# Side-chain changes in a minibinder against a Planctomycetota metallopeptidase family protein

The target was a metallopeptidase family protein from Planctomycetota.

Target sequence: MPATVHPRERDVFDGLLEEEIEALPAPWTAWLEEVAVIVEDRVPPAIAEDMGLTADEAEGLLGLHTGVPLTERSVEDPASLPPEVRLFRAGLLAHAGWSRRRDSPATRARLAEQIRVTLLHELGHHAGLDEDDLDEAGYG

Starting binder: GFIIFAYQEDPSELELIIRFKESVDLDTVMRTADRVINNYYIEPGDIVKRVEVEQDGNTIYIDIYIYRKEELERLR

All structures and outcomes here came from computation, and none was measured.

## The first strand and the helix

The first variant combined F2S and Y40Q, and the predicted effect on binding was strongly unfavorable. In the parent, binder Phe2 lay against target Ala36 and Pro82 while its backbone paired with Val37. On the binder's helix, Tyr40 touched target Ile38, Leu81 and Glu84, hydrogen bonding to the last. The variant could not be placed reliably on the target. Losing both aromatic surfaces was a plausible cause, though their contributions could not be separated.

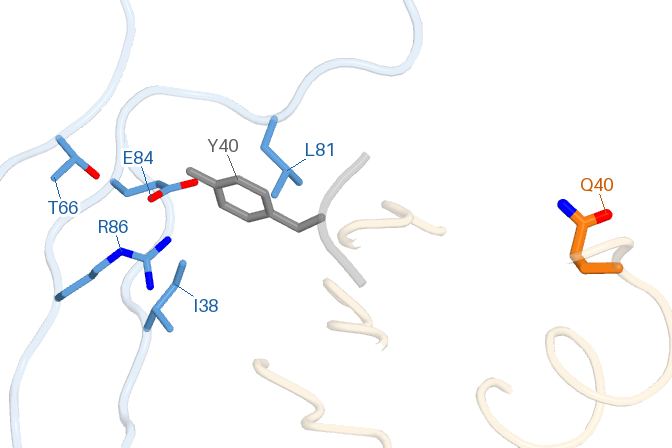
Y40Q overlaid on the parent's pose, with the old side chain gray, the new one orange, and target residues including Ile38, Leu81 and Glu84 blue. Dashes in these pictures mark polar contacts in a single prediction; a bond that most other predictions lack is treated as absent in the text.

With G1E, E9H and R35P, the modelled complex formed about as readily, so the starting design remained the parent. Binder His9 lost the salt bridge to target Arg10, and Glu1 only grazed target Glu33. Binder Pro35 rested on target Leu81, replacing arginine's hydrogen bonds to the target backbone at Pro78 and Ser80. The binder also shifted, bringing its Tyr40 against target Pro44 and Ile47 and its Tyr41 into a hydrogen bond with target Glu40, which may have offset the losses.

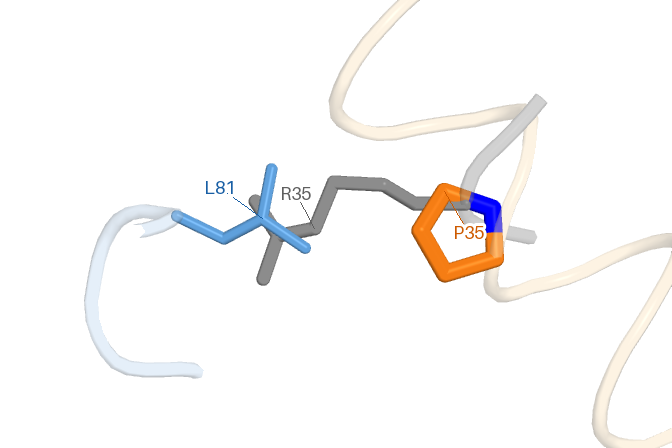
R35P beside target Leu81, with the old binder overlaid on the new pose.

Predicted binding stayed put with D10S and Y40D, and neither was kept. Binder Asp40 gave up the tyrosine's contacts and just brushed target Pro82, while binder Ser10 hardly reached target Met1. Meanwhile, binder Tyr41 settled against target Ile38, and the binder's backbone gained hydrogen bonds to target Glu33 and Arg10. The neighboring tyrosine may have covered for the missing ring.

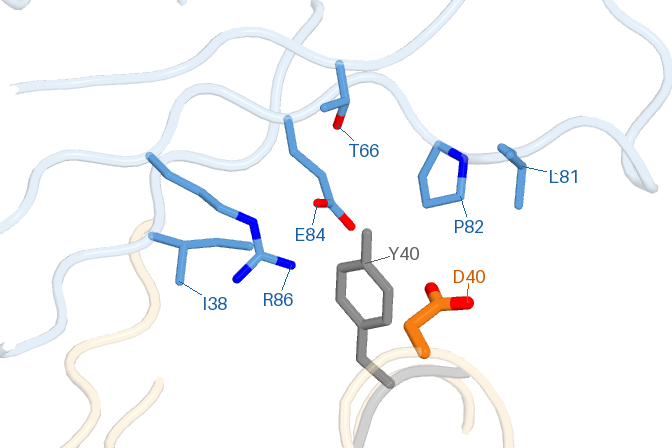
Y40D with target Ile38, Leu81, Pro82, Glu84 and Arg86.

Y40W was evaluated alone, and the prediction was neutral. The binder's tryptophan kept contact with target Leu81 and reached Ala36 and Pro82, but left Ile38 and lost the hydrogen bond to Glu84. The larger ring apparently exchanged one set of contacts for another of similar worth, and the parent kept its tyrosine.

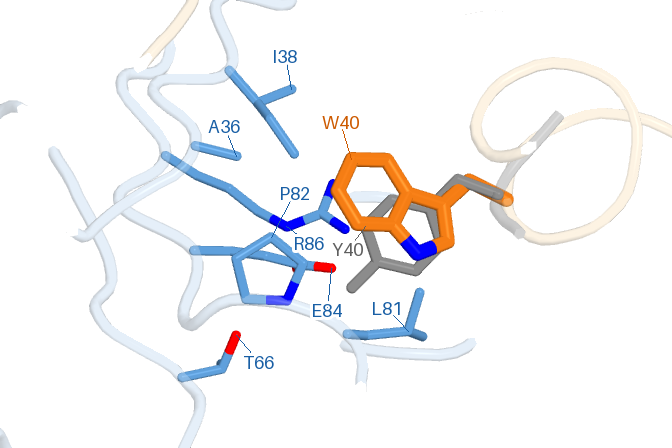
Y40W with target Ala36, Ile38, Leu81, Pro82 and Glu84.

After G1L, E9R and K21L, the complex was expected to form about as readily as before. The binder lost the salt bridges from its Glu9 to target Arg10 and from its Lys21 to target Glu33. Its new leucines found nonpolar partners, Leu1 at target Leu32 and Leu21 at target Ile21. Hydrophobic contact may have balanced the lost charge pairs, and none of these changes was carried forward.

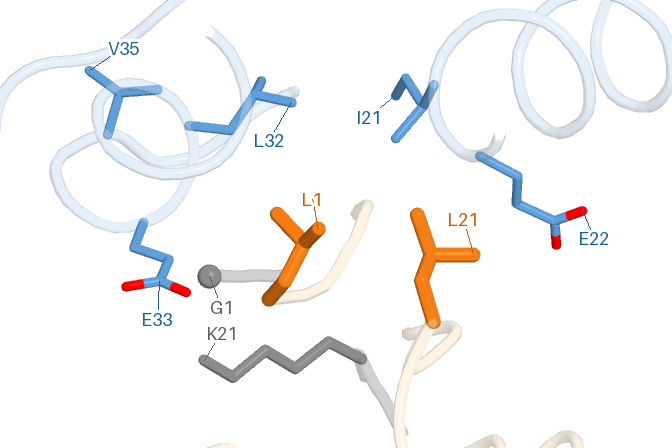
G1L and K21L with target Ile21, Glu22, Leu32 and Glu33.

With R35E alone, predicted binding went down, and the change was dropped. Binder Arg35 had donated hydrogen bonds to the target backbone at Pro78 and Ser80, which glutamate could not do, and Glu35 found no lasting partner. Binder Arg19 also lost its salt bridge to target Glu22, and binder Tyr40 its hydrogen bond to target Glu84. Since the Pro35 variant had been tolerated, the trouble may have been the added negative charge near an acidic target as much as the missing arginine.

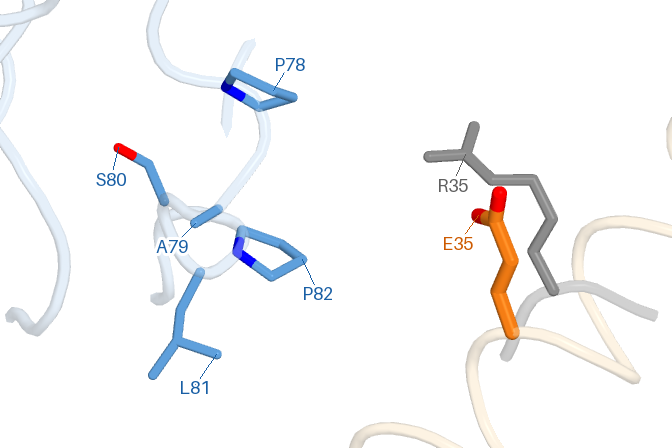
R35E beside the target stretch from Pro78 to Pro82.

## Along the paired strands

For F5V, A6E and Y40I together, the computed verdict was strongly unfavorable, and the parent stood. Binder Phe5 had spanned target Asp14, Glu18 and Val39, while binder Ala6 paired with the backbone of target Val39 and sat against Glu40. No dependable binding geometry emerged for the variant. Valine probably covered less of the target, and glutamate at position 6 could have been repelled by target Glu40, but the helix's Tyr40 ring was lost at the same time.

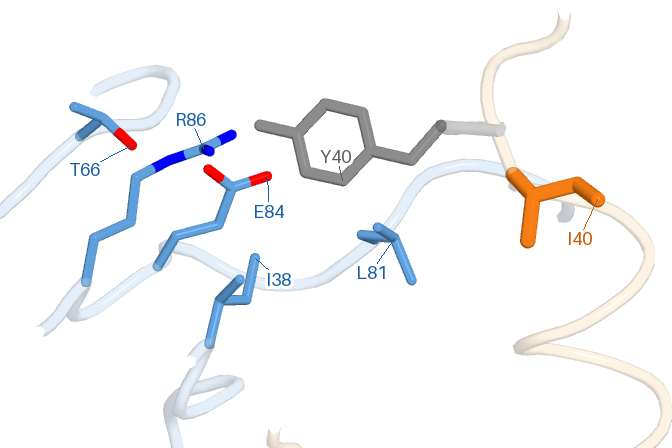
Y40I overlaid on the parent's pose, with target Ile38, Leu81 and Glu84.

Upon F2V, E9D and N39L, the modelled complex formed far more readily, and this variant became the parent. The changed residues did little to explain why. Binder Val2 kept the backbone pairing with target Val37 but lost the ring's contacts, binder Asp9 preserved the salt bridge to target Arg10, and binder Leu39 let go of target Ser80 and Leu81.

Elsewhere, binder Pro11, Thr28 and Arg31 gained contacts with target Met1, Pro82 and Leu81, respectively, while links from binder Arg19 to target Glu22 and from binder Tyr40 to target Glu84 disappeared. The helix may have found a better seat, but no single change could be credited.

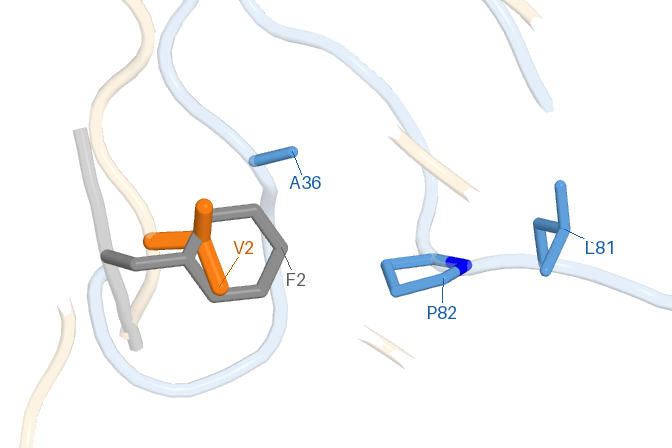
F2V with target Ala36, Leu81 and Pro82.

Expected binding fell steeply with I4F, F5R and Y7L, which were discarded. In the parent, binder Ile4 paired with the backbone of target Val37 and Val39 and leaned on Ile38. Binder Tyr7 lay against target Arg10 and Arg89 and hydrogen bonded to Asp14. The variant's position on the target was unresolved. Crowding at position 4, a charge replacing the Phe5 ring beside target Val39, and loss of the tyrosine could each have contributed.

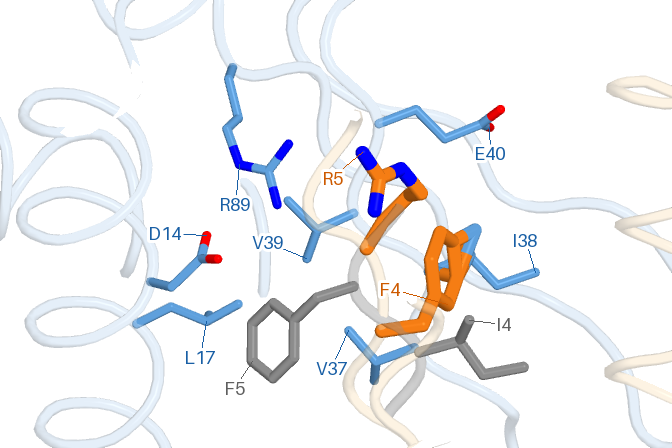
I4F and F5R with target Asp14, Leu17 and Val37 through Glu40.

The prediction for I3V with F5Y was neutral, leaving the parent unchanged. The shorter binder Val3 still touched target Val37 but no longer reached Ile21. Binder Tyr5 retained the phenylalanine's contacts and added target Leu17 and a hydrogen bond to Glu18, while binder Pro11 lost target Met1. Position 5 thus appeared to accept a similar aromatic ring, though any benefit from the hydroxyl could have been masked by the loss at position 3.

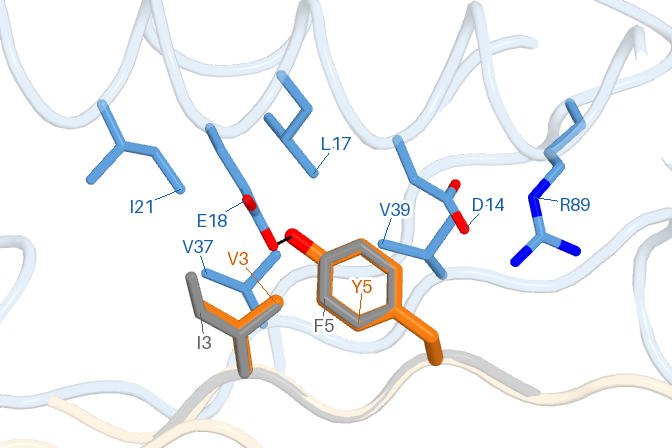
I3V and F5Y with target Leu17, Glu18, Ile21, Val37 and Val39.

## The strand's N-terminal half and the helix face

With V2F, D34R and T59I, the complex was predicted to form about as readily, and the variant was not kept. Binder Phe2 regained target Ala36 and Pro82, whereas binder positions 34 and 59 had no persistent target contact before or after. Binder Lys21 stopped resting against target Glu33. The contacts did not make clear why the restored ring brought no net gain.

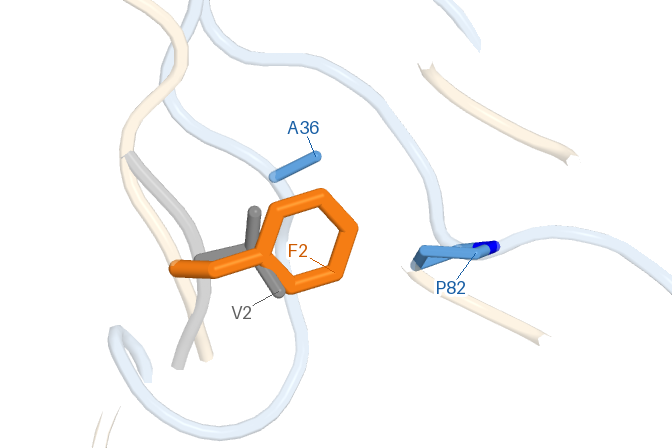
V2F with target Ala36 and Pro82.

Computed binding dropped sharply with V2S, F5Y and Y41T, so the parent was retained. Binder Val2 had paired with target Val37, and binder Tyr41 had hydrogen bonded to target Glu40, but the variant gave no trustworthy arrangement to compare. Because Tyr5 had been tolerated earlier, suspicion fell more on the other changes. Serine favors strand structure less than valine does, and threonine was probably too short to replace Tyr41.

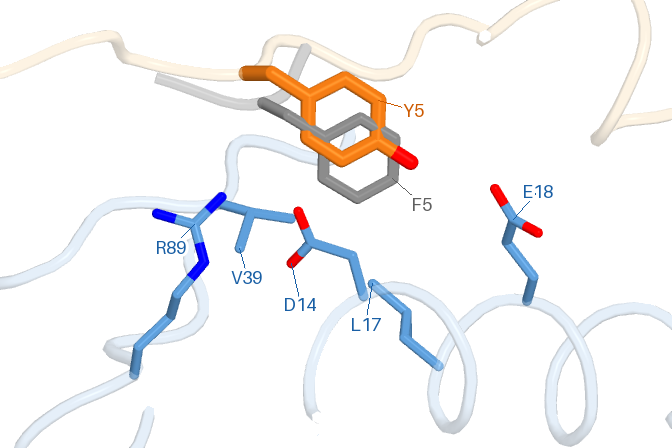
F5Y with target Asp14, Leu17, Glu18 and Val39.

V2F and R35N were evaluated together, and the prediction was favorable, making this the new parent. Binder Phe2 again covered target Ala36 and Pro82. Binder Asn35 stayed against target Leu81, without the salt bridge to Glu84 that arginine had made in the outgoing parent. Binder Tyr40 gained target Ala46, while binder Pro11 and Lys21 parted from target Met1 and Glu33, respectively. Better nonpolar packing may have outweighed the lost salt bridges, but this comparison could not apportion the gain.

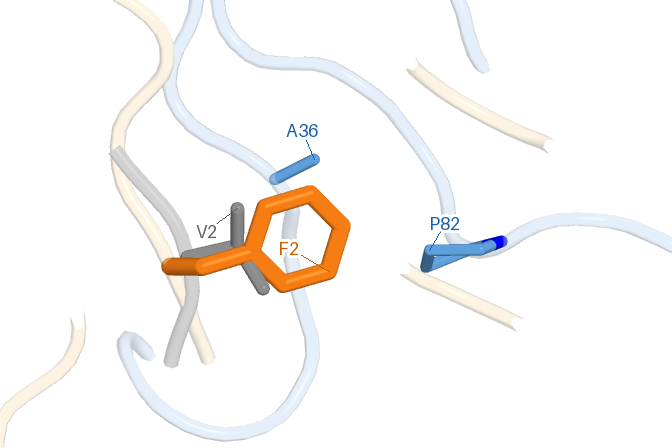
V2F beside target Ala36 and Pro82.

Upon F5E and R31Q, the modelled complex formed far less readily, and both changes were rejected. Binder Arg31 had hydrogen bonded to the backbone of target Ala79 and lain along Leu81. The variant had no well-defined placement, but glutamate at binder position 5 would have put a negative charge near target Asp14 and Glu18 while removing the ring from Val39. That reading fitted the other variants lacking an aromatic residue there, although none changed position 5 alone.

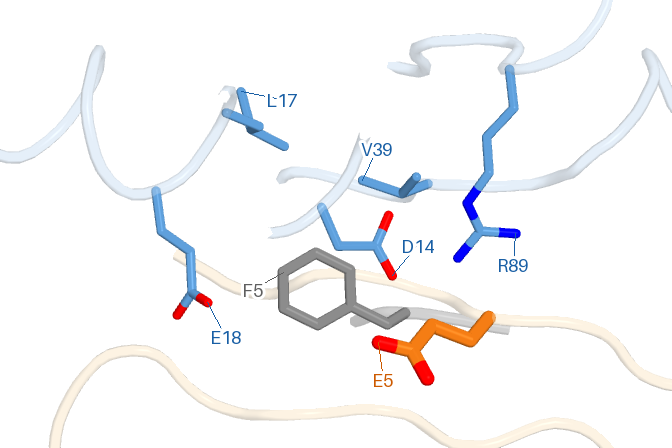
F5E overlaid on the parent's pose, with target Asp14, Leu17, Glu18 and Val39.

With F2V by itself, predicted binding went down, and the parent kept Phe2. The binder's valine maintained the backbone pairing with target Val37 but lost Ala36 and Pro82, with no other contact changes. This isolated a contribution from the ring in this parent. It also suggested that the earlier gain with F2V had depended on the accompanying changes or on a different context.

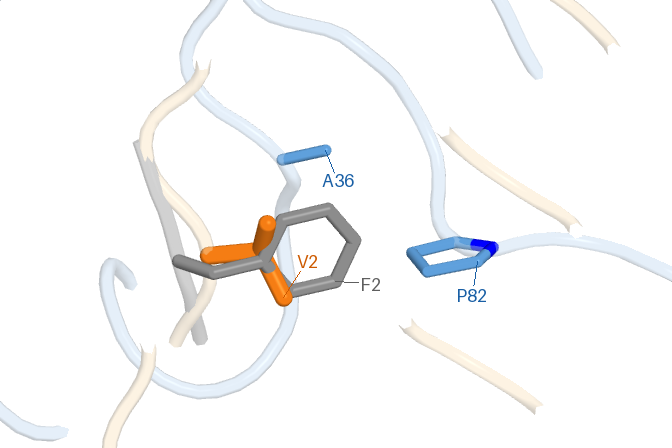
F2V with target Ala36 and Pro82.

Y40D was evaluated alone, and the computed call was favorable, so it was kept. In this parent, binder Tyr40 lay against target Pro44, Ala46, Ile47 and Arg86, a different patch from the one it had started on. Aspartate retained Pro44 and formed a salt bridge with Arg86. Binder Val36 also gained target Ile38, while binder Arg19 lost its packing against target Glu18.

The new charge pair apparently outweighed having target Glu40 close by. In the earlier, neutral variant containing Y40D, that salt bridge had not formed, which could explain the different outcomes.

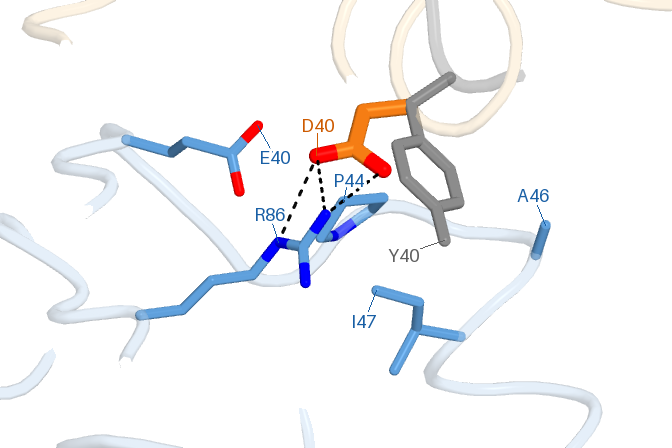
Y40D with target Glu40, Pro44, Ala46, Ile47 and Arg86.

## The whole interface

That last variant was the best overall, with far better predicted binding than the start and a confidently modelled interface. Its net changes were E9D, R35N, N39L and Y40D.

Final binder: GFIIFAYQDDPSELELIIRFKESVDLDTVMRTADNVINLDYIEPGDIVKRVEVEQDGNTIYIDIYIYRKEELERLR

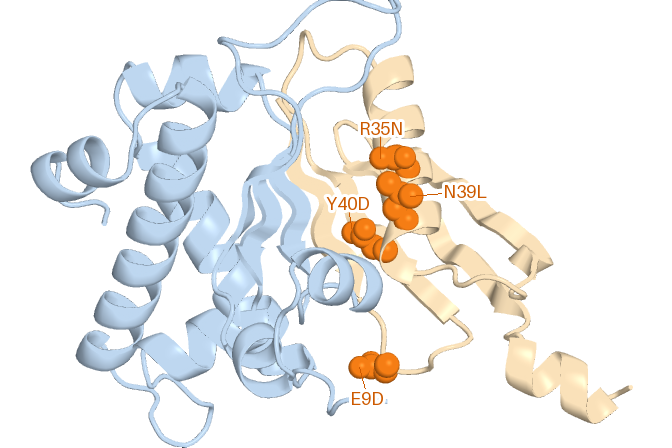
The final complex, with the target pale blue, the binder pale orange, and side chains that differ from the start as orange spheres.

The predictions favored a binder strand whose residues 2, 4 and 6 paired with the target backbone at Val37 and Val39. Along it, the best design placed phenylalanine at position 2 against target Ala36 and Pro82, and isoleucines at 3 and 4 against target Ile21, Val37 and Ile38. An aromatic ring at 5 appeared important, while tyrosine at 7 and an acidic residue at 9 engaged target Arg10, although the acid seemed dispensable.

On the helix, the favored design set binder Thr28, Arg31 and Asn35 against the target loop around Leu81, binder Val36 against target Ile38, and binder Tyr41 against target Glu40. Aspartate at binder position 40 helped when it could reach target Arg86.

The predictions argued against glutamate at 35 and, in the later parent, valine at 2. Variants with serine at 2 or a nonaromatic residue at 5 all fared far worse, though always alongside other changes.